The antibody Fv studied here covers a mostly helical surface of FliS, a flagellar export chaperone from Bacillota. Aromatic and aliphatic side chains form a hydrophobic patch on this surface, with acidic residues around its rim.

Target sequence: MNDPYKNYKDNSINTMTRGEQLILLLDKAVQRLTIVSLMMEDGNFTEAIINLNKTRDIFNYLMACLDKKFEFATDLLQLYSFINAEIVKAAGKKDKTAIDNLIPIVIELRDTWKEAEKLARINK

Starting Fv: VH: EVKLVESGGGLVQPGGSLRLACATSGFYMQLYYMSWVRQPPGKALEWLGFIRDESKGYTTEYSASVKGRFTISRDNSQSSLYLQMNTLRAEDSATYYCARTTFFLRRGTDYWGQGTLVTVSA VL: DIVMTQSPSSLAVSAGEKVTMNCKSSQSLLDSEFGIILLAWYQQKPGQSPKLLIYWASVRYSGVPDRFTGSGSGTDFALTISSVQAEDLAVYYCKQNLYLFTFGGGTKLEIK

Predicted complex (target, then binder):
Amino acid sequence: MNDPYKNYKDNSINTMTRGEQLILLLDKAVQRLTIVSLMMEDGNFTEAIINLNKTRDIFNYLMACLDKKFEFATDLLQLYSFINAEIVKAAGKKDKTAIDNLIPIVIELRDTWKEAEKLARINK
Amino acid sequence: EVKLVESGGGLVQPGGSLRLACATSGFYMQLYYMSWVRQPPGKALEWLGFIRDESKGYTTEYSASVKGRFTISRDNSQSSLYLQMNTLRAEDSATYYCARTTFFLRRGTDYWGQGTLVTVSA
Amino acid sequence: DIVMTQSPSSLAVSAGEKVTMNCKSSQSLLDSEFGIILLAWYQQKPGQSPKLLIYWASVRYSGVPDRFTGSGSGTDFALTISSVQAEDLAVYYCKQNLYLFTFGGGTKLEIK
Repeated sequence: MNDPYKNYKDNSINTMTRGEQLILLLDKAVQRLTIVSLMMEDGNFTEAIINLNKTRDIFNYLMACLDKKFEFATDLLQLYSFINAEIVKAAGKKDKTAIDNLIPIVIELRDTWKEAEKLARINK
Repeated sequence: EVKLVESGGGLVQPGGSLRLACATSGFYMQLYYMSWVRQPPGKALEWLGFIRDESKGYTTEYSASVKGRFTISRDNSQSSLYLQMNTLRAEDSATYYCARTTFFLRRGTDYWGQGTLVTVSA
Repeated sequence: DIVMTQSPSSLAVSAGEKVTMNCKSSQSLLDSEFGIILLAWYQQKPGQSPKLLIYWASVRYSGVPDRFTGSGSGTDFALTISSVQAEDLAVYYCKQNLYLFTFGGGTKLEIK
């Protein structure tokens, strides 16, 4: 638990720590990119682009929330910006392979935060 | 699949120069620090330097043992990492590895090439 | 520079035995913001390139058997193999990732 004020709201998302909310958003990004890959395989590019825009909204939010004094902020900003740039290129080119190449990057990011959050609870 | 392959090793005379290359595939090179590490026969690993990722402007750092003699460069468009070695000495004889460092939270150097042998001998 | 000191320099055990090797850094490797320790362990089998074994002092890299355990904090770290197998014959290196990378001198593990 990283935020003692996490319980401002009544629903389960509002009771999560900031770390849990980050992991949830990254998991949503993985889910949307996975669905986009299937949509592109089926030729449904209209719905694929809608889902890509929602994925970009996640990374725009993560960039906006990033504390720039954070030691790893530059690395995270680069990664989020890279993912957004690749999404824009993939949408314009209807490039399923580019989307498939992004999925493992977002999974690694999610899983890395999961390990860091787990260690923070154990060590502190 | 992440892959790193070094080339350019060989026999060179003291005072000579040699350029090593590392061909990479299976990852977005601009997101990673890239390192050169050497190991003389039967000896410990020695980090030589790294070149940083795009977010850090591709700046370089070197160990004291090679600073001023060795230069690390990268060409992300060719998925290649280079080590220019000048003023070579007998103690520079080693197997030279290129290695990828994870871009997030410094989890460590996760992929290594197979190495290329450099022998500095009169 | 951060100096990494490993001990012992070599170690011989019988298969099935528990082994512990040590690594000491000249300064703390703790990143207090995330509670992570910027220490890694590498395994180098004869004739092979090194492989990442443990990161953040205690987290096993993908595919690493659970008989390998990393531990420690601050400046004192250990790698433990709970039941040594013949395939574990290697030199083990610790490496700090805090400031300009530095390897320890290595611990050679031999099977009697």

Residues marked HC or LC belong to the antibody's heavy or light chain, and all others belong to FliS. Numbering is sequential along each chain. Nothing here is measured: the structures are predicted, and every effect comes from comparing computed interfaces.

## Mutant 1: LC Asp31 to Tyr

Changing LC Asp31 to Tyr, in CDR-L1, is predicted to boost binding greatly. The aspartate sits close to the target's Glu71, pairing two negative charges. The neutral tyrosine only grazes Glu71 and Phe72, so the gain probably owes more to relieved repulsion than to new packing. This mutant becomes the best design so far.

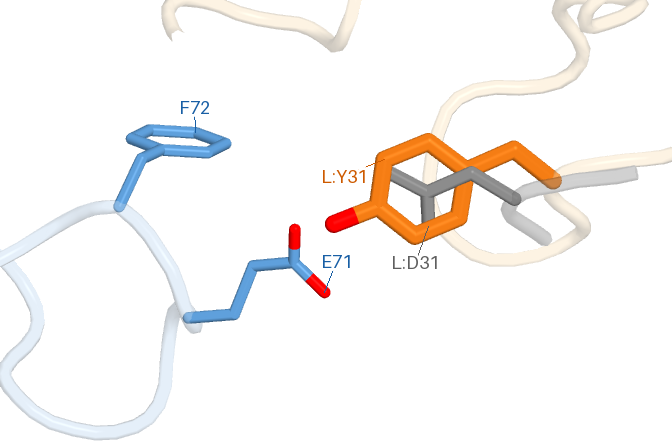
LC Asp31 to Tyr beside Glu71 and Phe72, with the old side chain in gray, the new one in orange and target residues in blue. Each close-up shows one of several predicted models, with close polar atoms joined by dashes; the text goes by what most predictions agree on, which may be fewer bonds.

## Mutant 2: HC Tyr33 to His

With HC Tyr33 changed to His, in CDR-H1, the mutant scores below the best design so far. The tyrosine just reaches Asp75, whereas the shorter histidine makes no consistent contact with FliS. Reach may matter here, though so faint a contact explains little. HC Tyr33 stays.

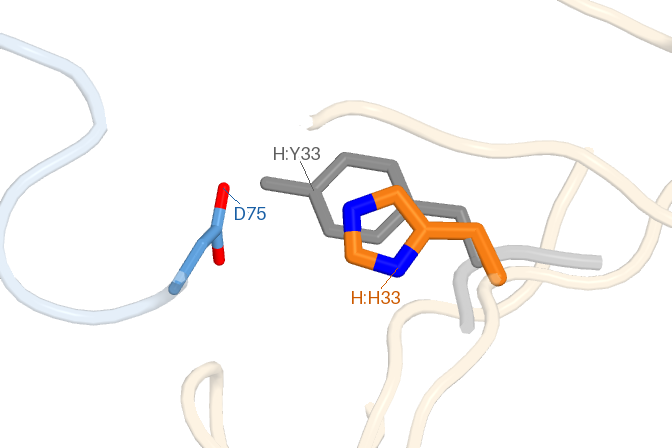
HC Tyr33 to His, shown with the target's Asp75.

## Mutant 3: HC Tyr32 to Ser and HC Lys56 to Glu

Combining HC Tyr32 to Ser in CDR-H1 with HC Lys56 to Glu in CDR-H2 gives a far poorer predicted binder. Beforehand, the tyrosine brushes Glu108, while the lysine forms a hydrogen bond to Thr74 and a salt bridge with Asp75. The mutant cannot be placed reliably on FliS, so its contacts are unknown. Reversing the charge beside Asp75 is a plausible cause, but this pair cannot separate the two effects. Neither substitution is kept.

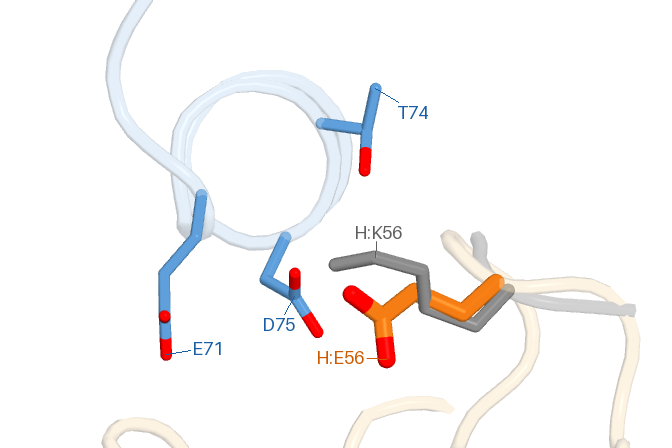
HC Lys56 to Glu, overlaid on the earlier design's pose, with Glu71, Thr74 and Asp75.

## Mutant 4: LC Glu33 to Trp and LC Tyr55 to His

Predicted affinity decreases sharply when LC Glu33 to Trp, in CDR-L1, is paired with LC Tyr55 to His, in the framework. The tryptophan lies against Phe70 and Glu71, where the glutamate only skimmed Phe70. The histidine loses the tyrosine's light touch on Glu115. Elsewhere, HC Gln30 loses a backbone hydrogen bond to Gln78, and HC Ser55 stops resting on Thr74. The bulky ring may disturb how the Fv sits, but neither substitution can be singled out, and both are dropped.

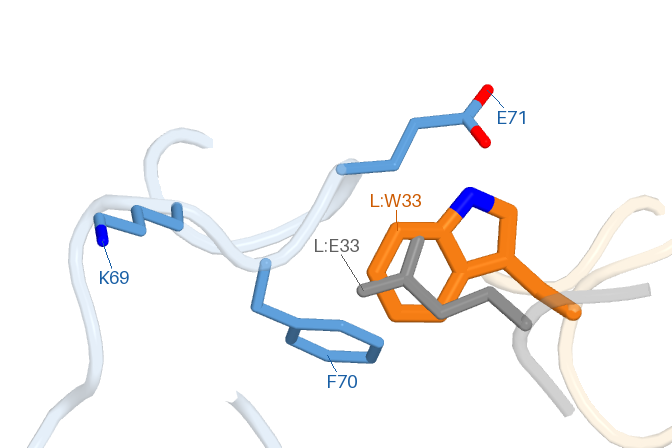
LC Glu33 to Trp, shown with Lys69, Phe70 and Glu71.

## Mutant 5: HC Arg107 to Asn

The HC Arg107 to Asn mutant, altered in CDR-H3, is expected to be a much weaker binder. Arginine forms a salt bridge with Glu108, and both lies along Thr112 and hydrogen-bonds to it. Asparagine, short and neutral, retains only a glancing contact with Thr112. This part of the acidic rim appears to need a long, positive side chain, and the arginine is retained.

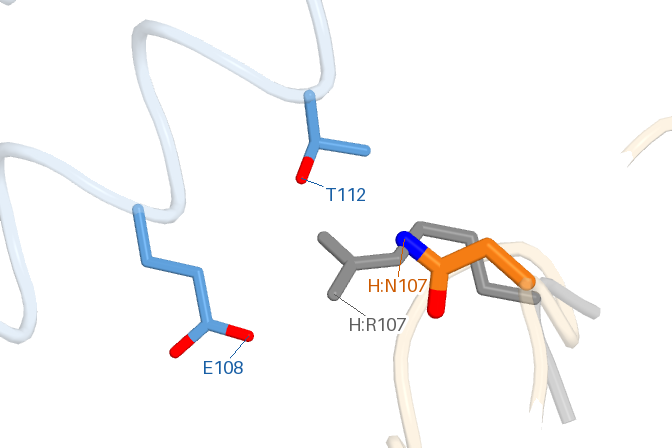
HC Arg107 to Asn, shown with Glu108 and Thr112.

## Mutant 6: HC Asp53 to Glu and HC Phe104 to Asp

Substituting HC Asp53 to Glu in CDR-H2 and HC Phe104 to Asp in CDR-H3 is predicted to diminish binding severely. HC Phe104 normally nestles among Phe72, Leu76, Leu109, Thr112 and Trp113, and HC Asp53 lies near the like-charged Asp75. No trustworthy binding arrangement emerges for the mutant. Burying a carboxylate in a hydrophobic patch is usually costly, and the glutamate keeps a negative charge in CDR-H2, so either could contribute. Both are discarded.

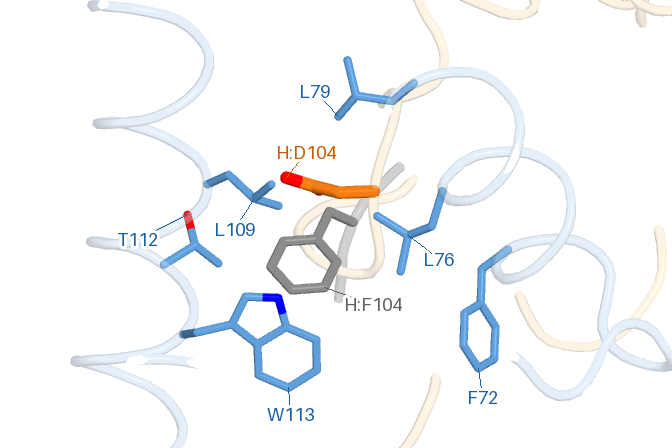
HC Phe104 to Asp, shown with Phe72, Leu76, Leu79, Leu109, Thr112 and Trp113.

## Mutant 7: HC Arg106 to His

Changing HC Arg106 to His, in CDR-H3, yields a poorer predicted binder. The arginine's salt bridge with Glu71 gives way to histidine contact with Phe72, and LC Glu33 now lies near Glu71, negative beside negative. A mostly neutral ring seems unable to replace the charge pairing, so the arginine stays.

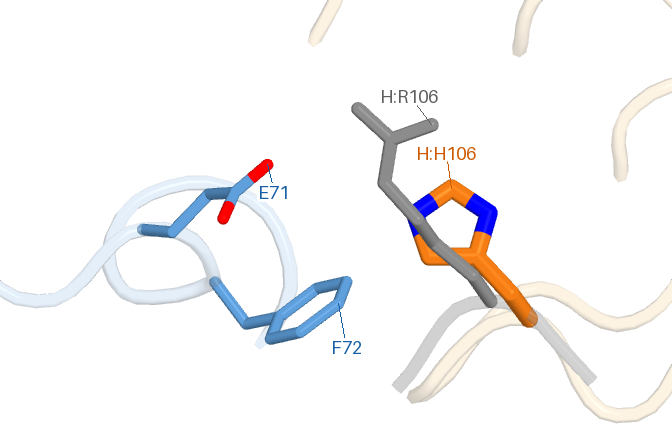
HC Arg106 to His, shown with Glu71 and Phe72.

## Mutant 8: HC Lys56 to Met

The HC Lys56 to Met mutant scores far below the best design so far. Methionine is nearly as long as lysine but lacks the amino group that bonds to Thr74 and Asp75. As in mutant 3, the model finds no dependable placement for the Fv. Here the substitution stands alone, which suggests that losing the charged tip is enough to unsettle the complex. The lysine is kept.

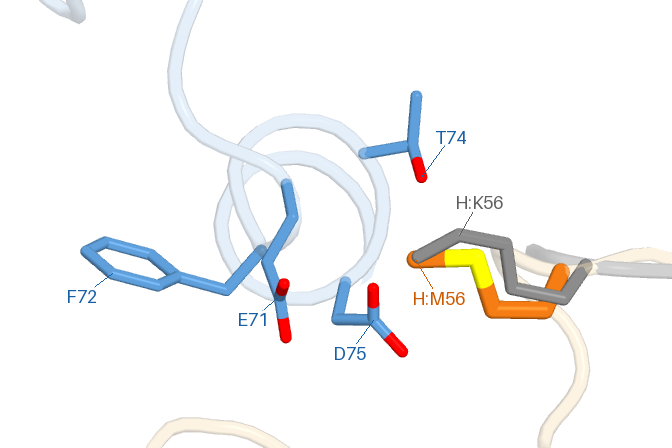
HC Lys56 to Met, overlaid on the earlier design's pose, with Glu71, Phe72, Thr74 and Asp75.

## Mutant 9: HC Phe104 to Pro

Predicted affinity decreases steeply on changing HC Phe104 to Pro. Proline still meets Leu76, Leu109 and Thr112, but no longer reaches Phe72 or Trp113. Its compact ring probably underfills the patch, and its restricted backbone may strain CDR-H3. The substitution is not carried forward.

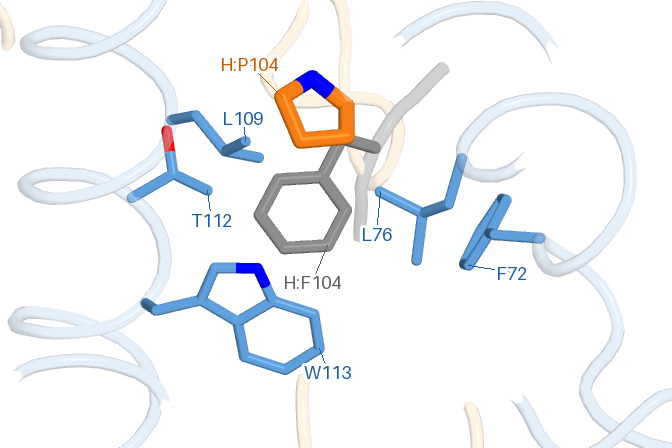
HC Phe104 to Pro, shown with Phe72, Leu76, Leu109, Thr112 and Trp113.

## Mutant 10: HC Ser55 to Gly

Changing HC Ser55 to Gly, in CDR-H2, gives a better predicted binder. Serine rests against Thr74 and Gln78 and hydrogen-bonds to Asp75 and Gln78, whereas glycine offers only a backbone hydrogen bond to Thr74. Its neighbors move in, HC Asp53 against Asp75 and HC Glu54 against Gln78, although HC Gln30 and HC Leu31 lose their hold on Gln78. Glycine's small size and flexibility may let the loop settle more comfortably. This mutant is now the best design so far.

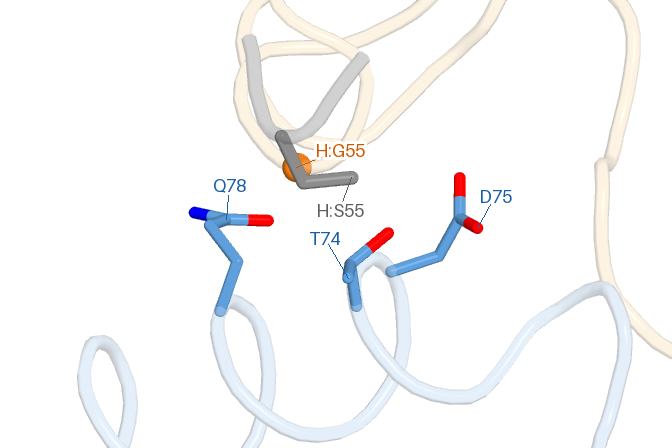
HC Ser55 to Gly, shown with Thr74, Asp75 and Gln78.

## Mutant 11: HC Phe104 to Leu and LC Gly35 to Tyr

Predicted affinity increases when HC Phe104 to Leu is combined with LC Gly35 to Tyr, in CDR-L1. Leucine gives up Phe72 and Leu109 but keeps Leu76, Thr112 and, unlike proline, Trp113. HC Leu105 and LC Phe34 also part from Phe72. The tyrosine preserves glycine's backbone hydrogen bond to Asn123 and adds packing against Asn2, Ala120, Asn123 and Lys124, at the two ends of the FliS chain. That added surface could explain the gain, but neither substitution is tested alone. Both enter the best design so far.

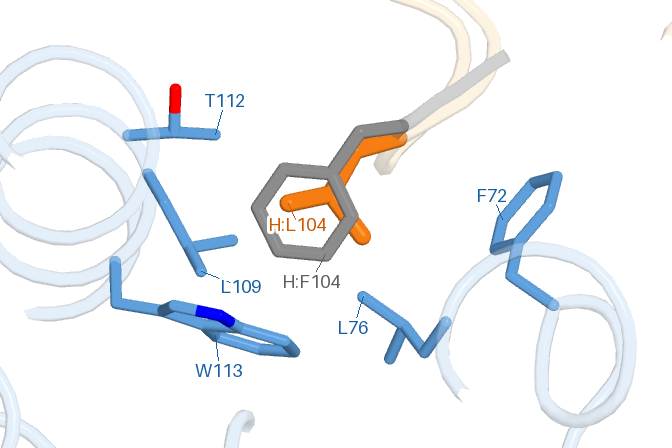
HC Phe104 to Leu, shown with Phe72, Leu76, Leu109, Thr112 and Trp113.

## Mutant 12: HC Leu105 to Phe

With HC Leu105 changed to Phe, in CDR-H3, the Fv is expected to be a far weaker binder. Leucine leans on Trp113, and the larger ring also reaches Phe70, Phe72 and Thr112. Meanwhile, HC Tyr33 loses a hydrogen bond to Asp75, HC Asp53 draws away from that residue, and HC Gly55 loses its bond to Thr74. The extra bulk may shift the heavy chain in a way that this CDR-H2 accommodates poorly. The leucine stays.

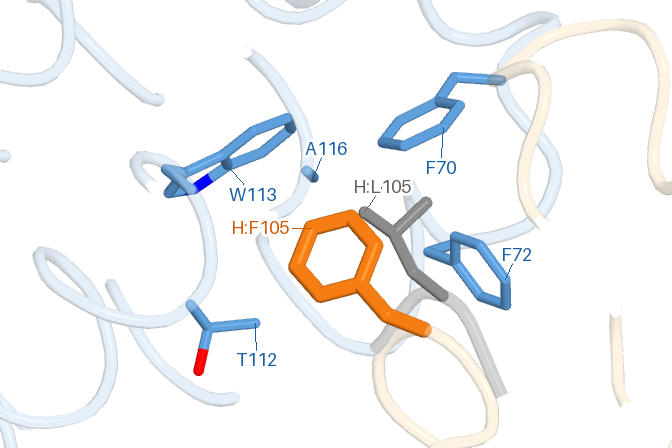
HC Leu105 to Phe, shown with Phe70, Phe72, Thr112, Trp113 and Ala116.

## Mutant 13: HC Arg106 to His

On the updated design, HC Arg106 to His is predicted to diminish binding greatly. The salt bridge with Glu71 disappears again, and histidine only brushes Phe72, against which the arginine was packed. The hydrogen bonds from HC Tyr33 to Asp75 and from HC Lys56 to Thr74 also go. Together with mutant 7, this points to a need for positive charge opposite Glu71, and the arginine remains.

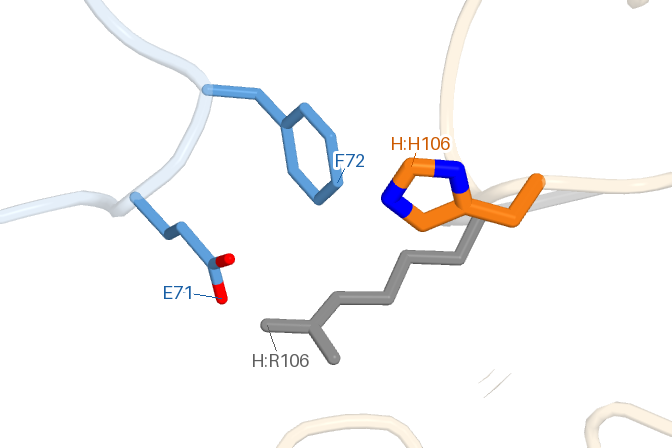
HC Arg106 to His in the updated design, shown with Glu71 and Phe72.

## Mutant 14: LC Val59 to His

Changing LC Val59 to His, in CDR-L2, makes a much poorer predicted binder. Both side chains lie against Glu115 and Leu119, and histidine even adds a hydrogen bond to Glu115, so local contacts do not explain the loss. Farther away, HC Tyr33 and HC Asp53 lose their contacts with Asp75, and HC Phe103 trades Phe72 for Leu79. The larger, polar ring may nudge the whole Fv. The valine is retained.

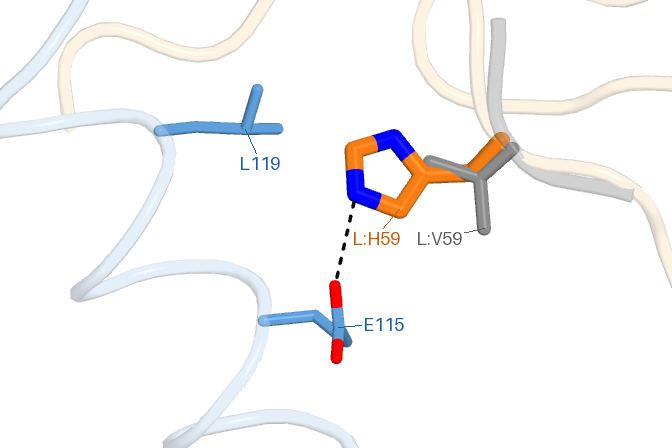
LC Val59 to His, shown with Glu115 and Leu119.

## Mutant 15: HC Tyr28 to Arg

The HC Tyr28 to Arg mutant, altered in CDR-H1, scores far below the best design so far. Tyrosine covers Phe82 and Ile105. Arginine keeps Phe82 and forms a salt bridge with Glu86, but leaves Ile105. The Fv shifts on FliS, breaking hydrogen bonds from HC Tyr33 to Asp75 and from HC Glu54 to Gln78. The new charge pair apparently cannot make up for the lost hydrophobic fit, and the tyrosine stays.

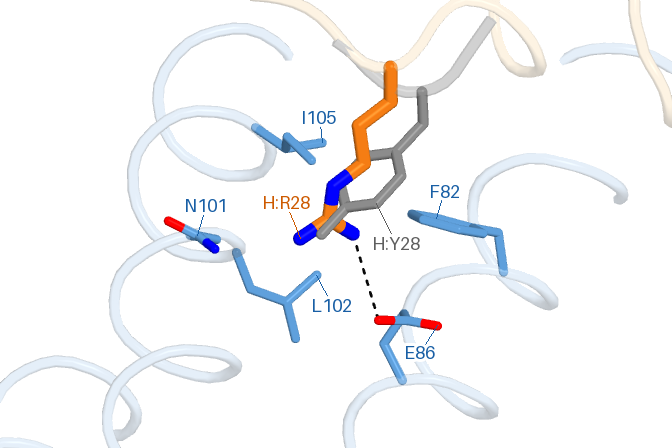
HC Tyr28 to Arg, shown with Phe82, Glu86, Asn101, Leu102 and Ile105.

## Mutant 16: HC Asp53 to Thr and HC Leu105 to Phe

Pairing HC Asp53 to Thr with HC Leu105 to Phe leaves predicted affinity about the same. Threonine replaces the like-charge encounter with Asp75 by hydrogen bonds to Asp75 and Gln78. The phenylalanine keeps leucine's contact with Trp113 and adds Phe70 and Ala116, while HC Glu54 lets go of Gln78 and HC Lys56 loses its bond to Thr74. Because the phenylalanine alone carries a large penalty in mutant 12, the threonine appears to offset it, although threonine is untested with leucine in place. Neither substitution is adopted.

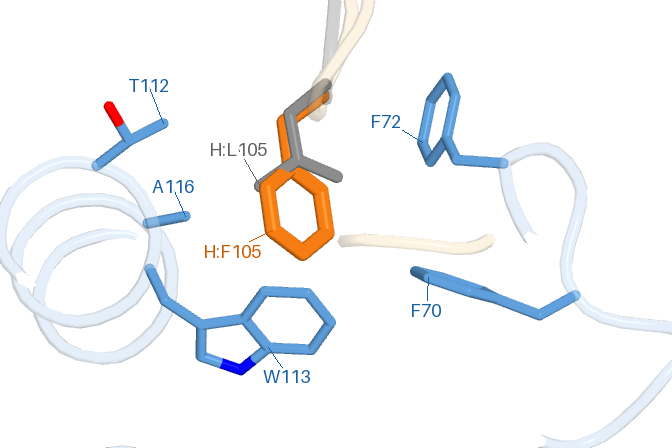
HC Leu105 to Phe, shown with Phe70, Phe72, Thr112, Trp113 and Ala116.

## The resulting design

Mutant 11 is the best design overall, carrying LC Asp31 to Tyr, HC Ser55 to Gly, HC Phe104 to Leu and LC Gly35 to Tyr. It is expected to be a far stronger binder than the starting Fv, and its interface is modelled with confidence.

Final Fv: VH: EVKLVESGGGLVQPGGSLRLACATSGFYMQLYYMSWVRQPPGKALEWLGFIRDEGKGYTTEYSASVKGRFTISRDNSQSSLYLQMNTLRAEDSATYYCARTTFLLRRGTDYWGQGTLVTVSA VL: DIVMTQSPSSLAVSAGEKVTMNCKSSQSLLYSEFYIILLAWYQQKPGQSPKLLIYWASVRYSGVPDRFTGSGSGTDFALTISSVQAEDLAVYYCKQNLYLFTFGGGTKLEIK

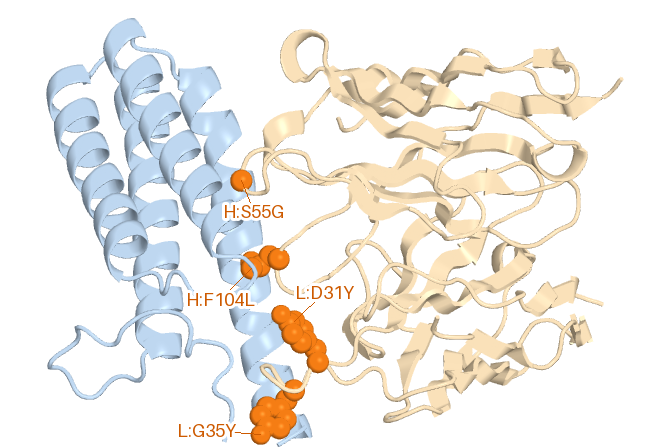
The whole final complex, with FliS in pale blue, the Fv in pale orange and side chains that differ from the start as orange spheres.

## What the predictions favor against FliS

Along the acidic rim, the predictions favor long, positive side chains: HC Lys56 at Asp75, HC Arg106 at Glu71 and HC Arg107 at Glu108. A neutral residue is preferred to aspartate at LC 31, where tyrosine hydrogen-bonds to Glu71 in the final model, and possibly at HC 53. Near Thr74 and Asp75, glycine suits HC 55 and tyrosine suits HC 33.

The patch around Leu76 and Trp113 calls for a sizeable hydrophobic residue at HC 104, such as leucine or phenylalanine, with leucine the safer choice at HC 105. HC Tyr28 covers Phe82 and Ile105, the small LC Val59 fits against Leu119, and LC Tyr35 extends the interface to the target's termini, though its separate contribution is unknown.

The predictions argue against removing the rim's salt bridges, placing acids beside the target's acids, and putting proline or, probably, a charge into the hydrophobic patch. They also disfavor local gains in packing or polar bonding that loosen the heavy chain's hold around Thr74, Asp75 and Gln78.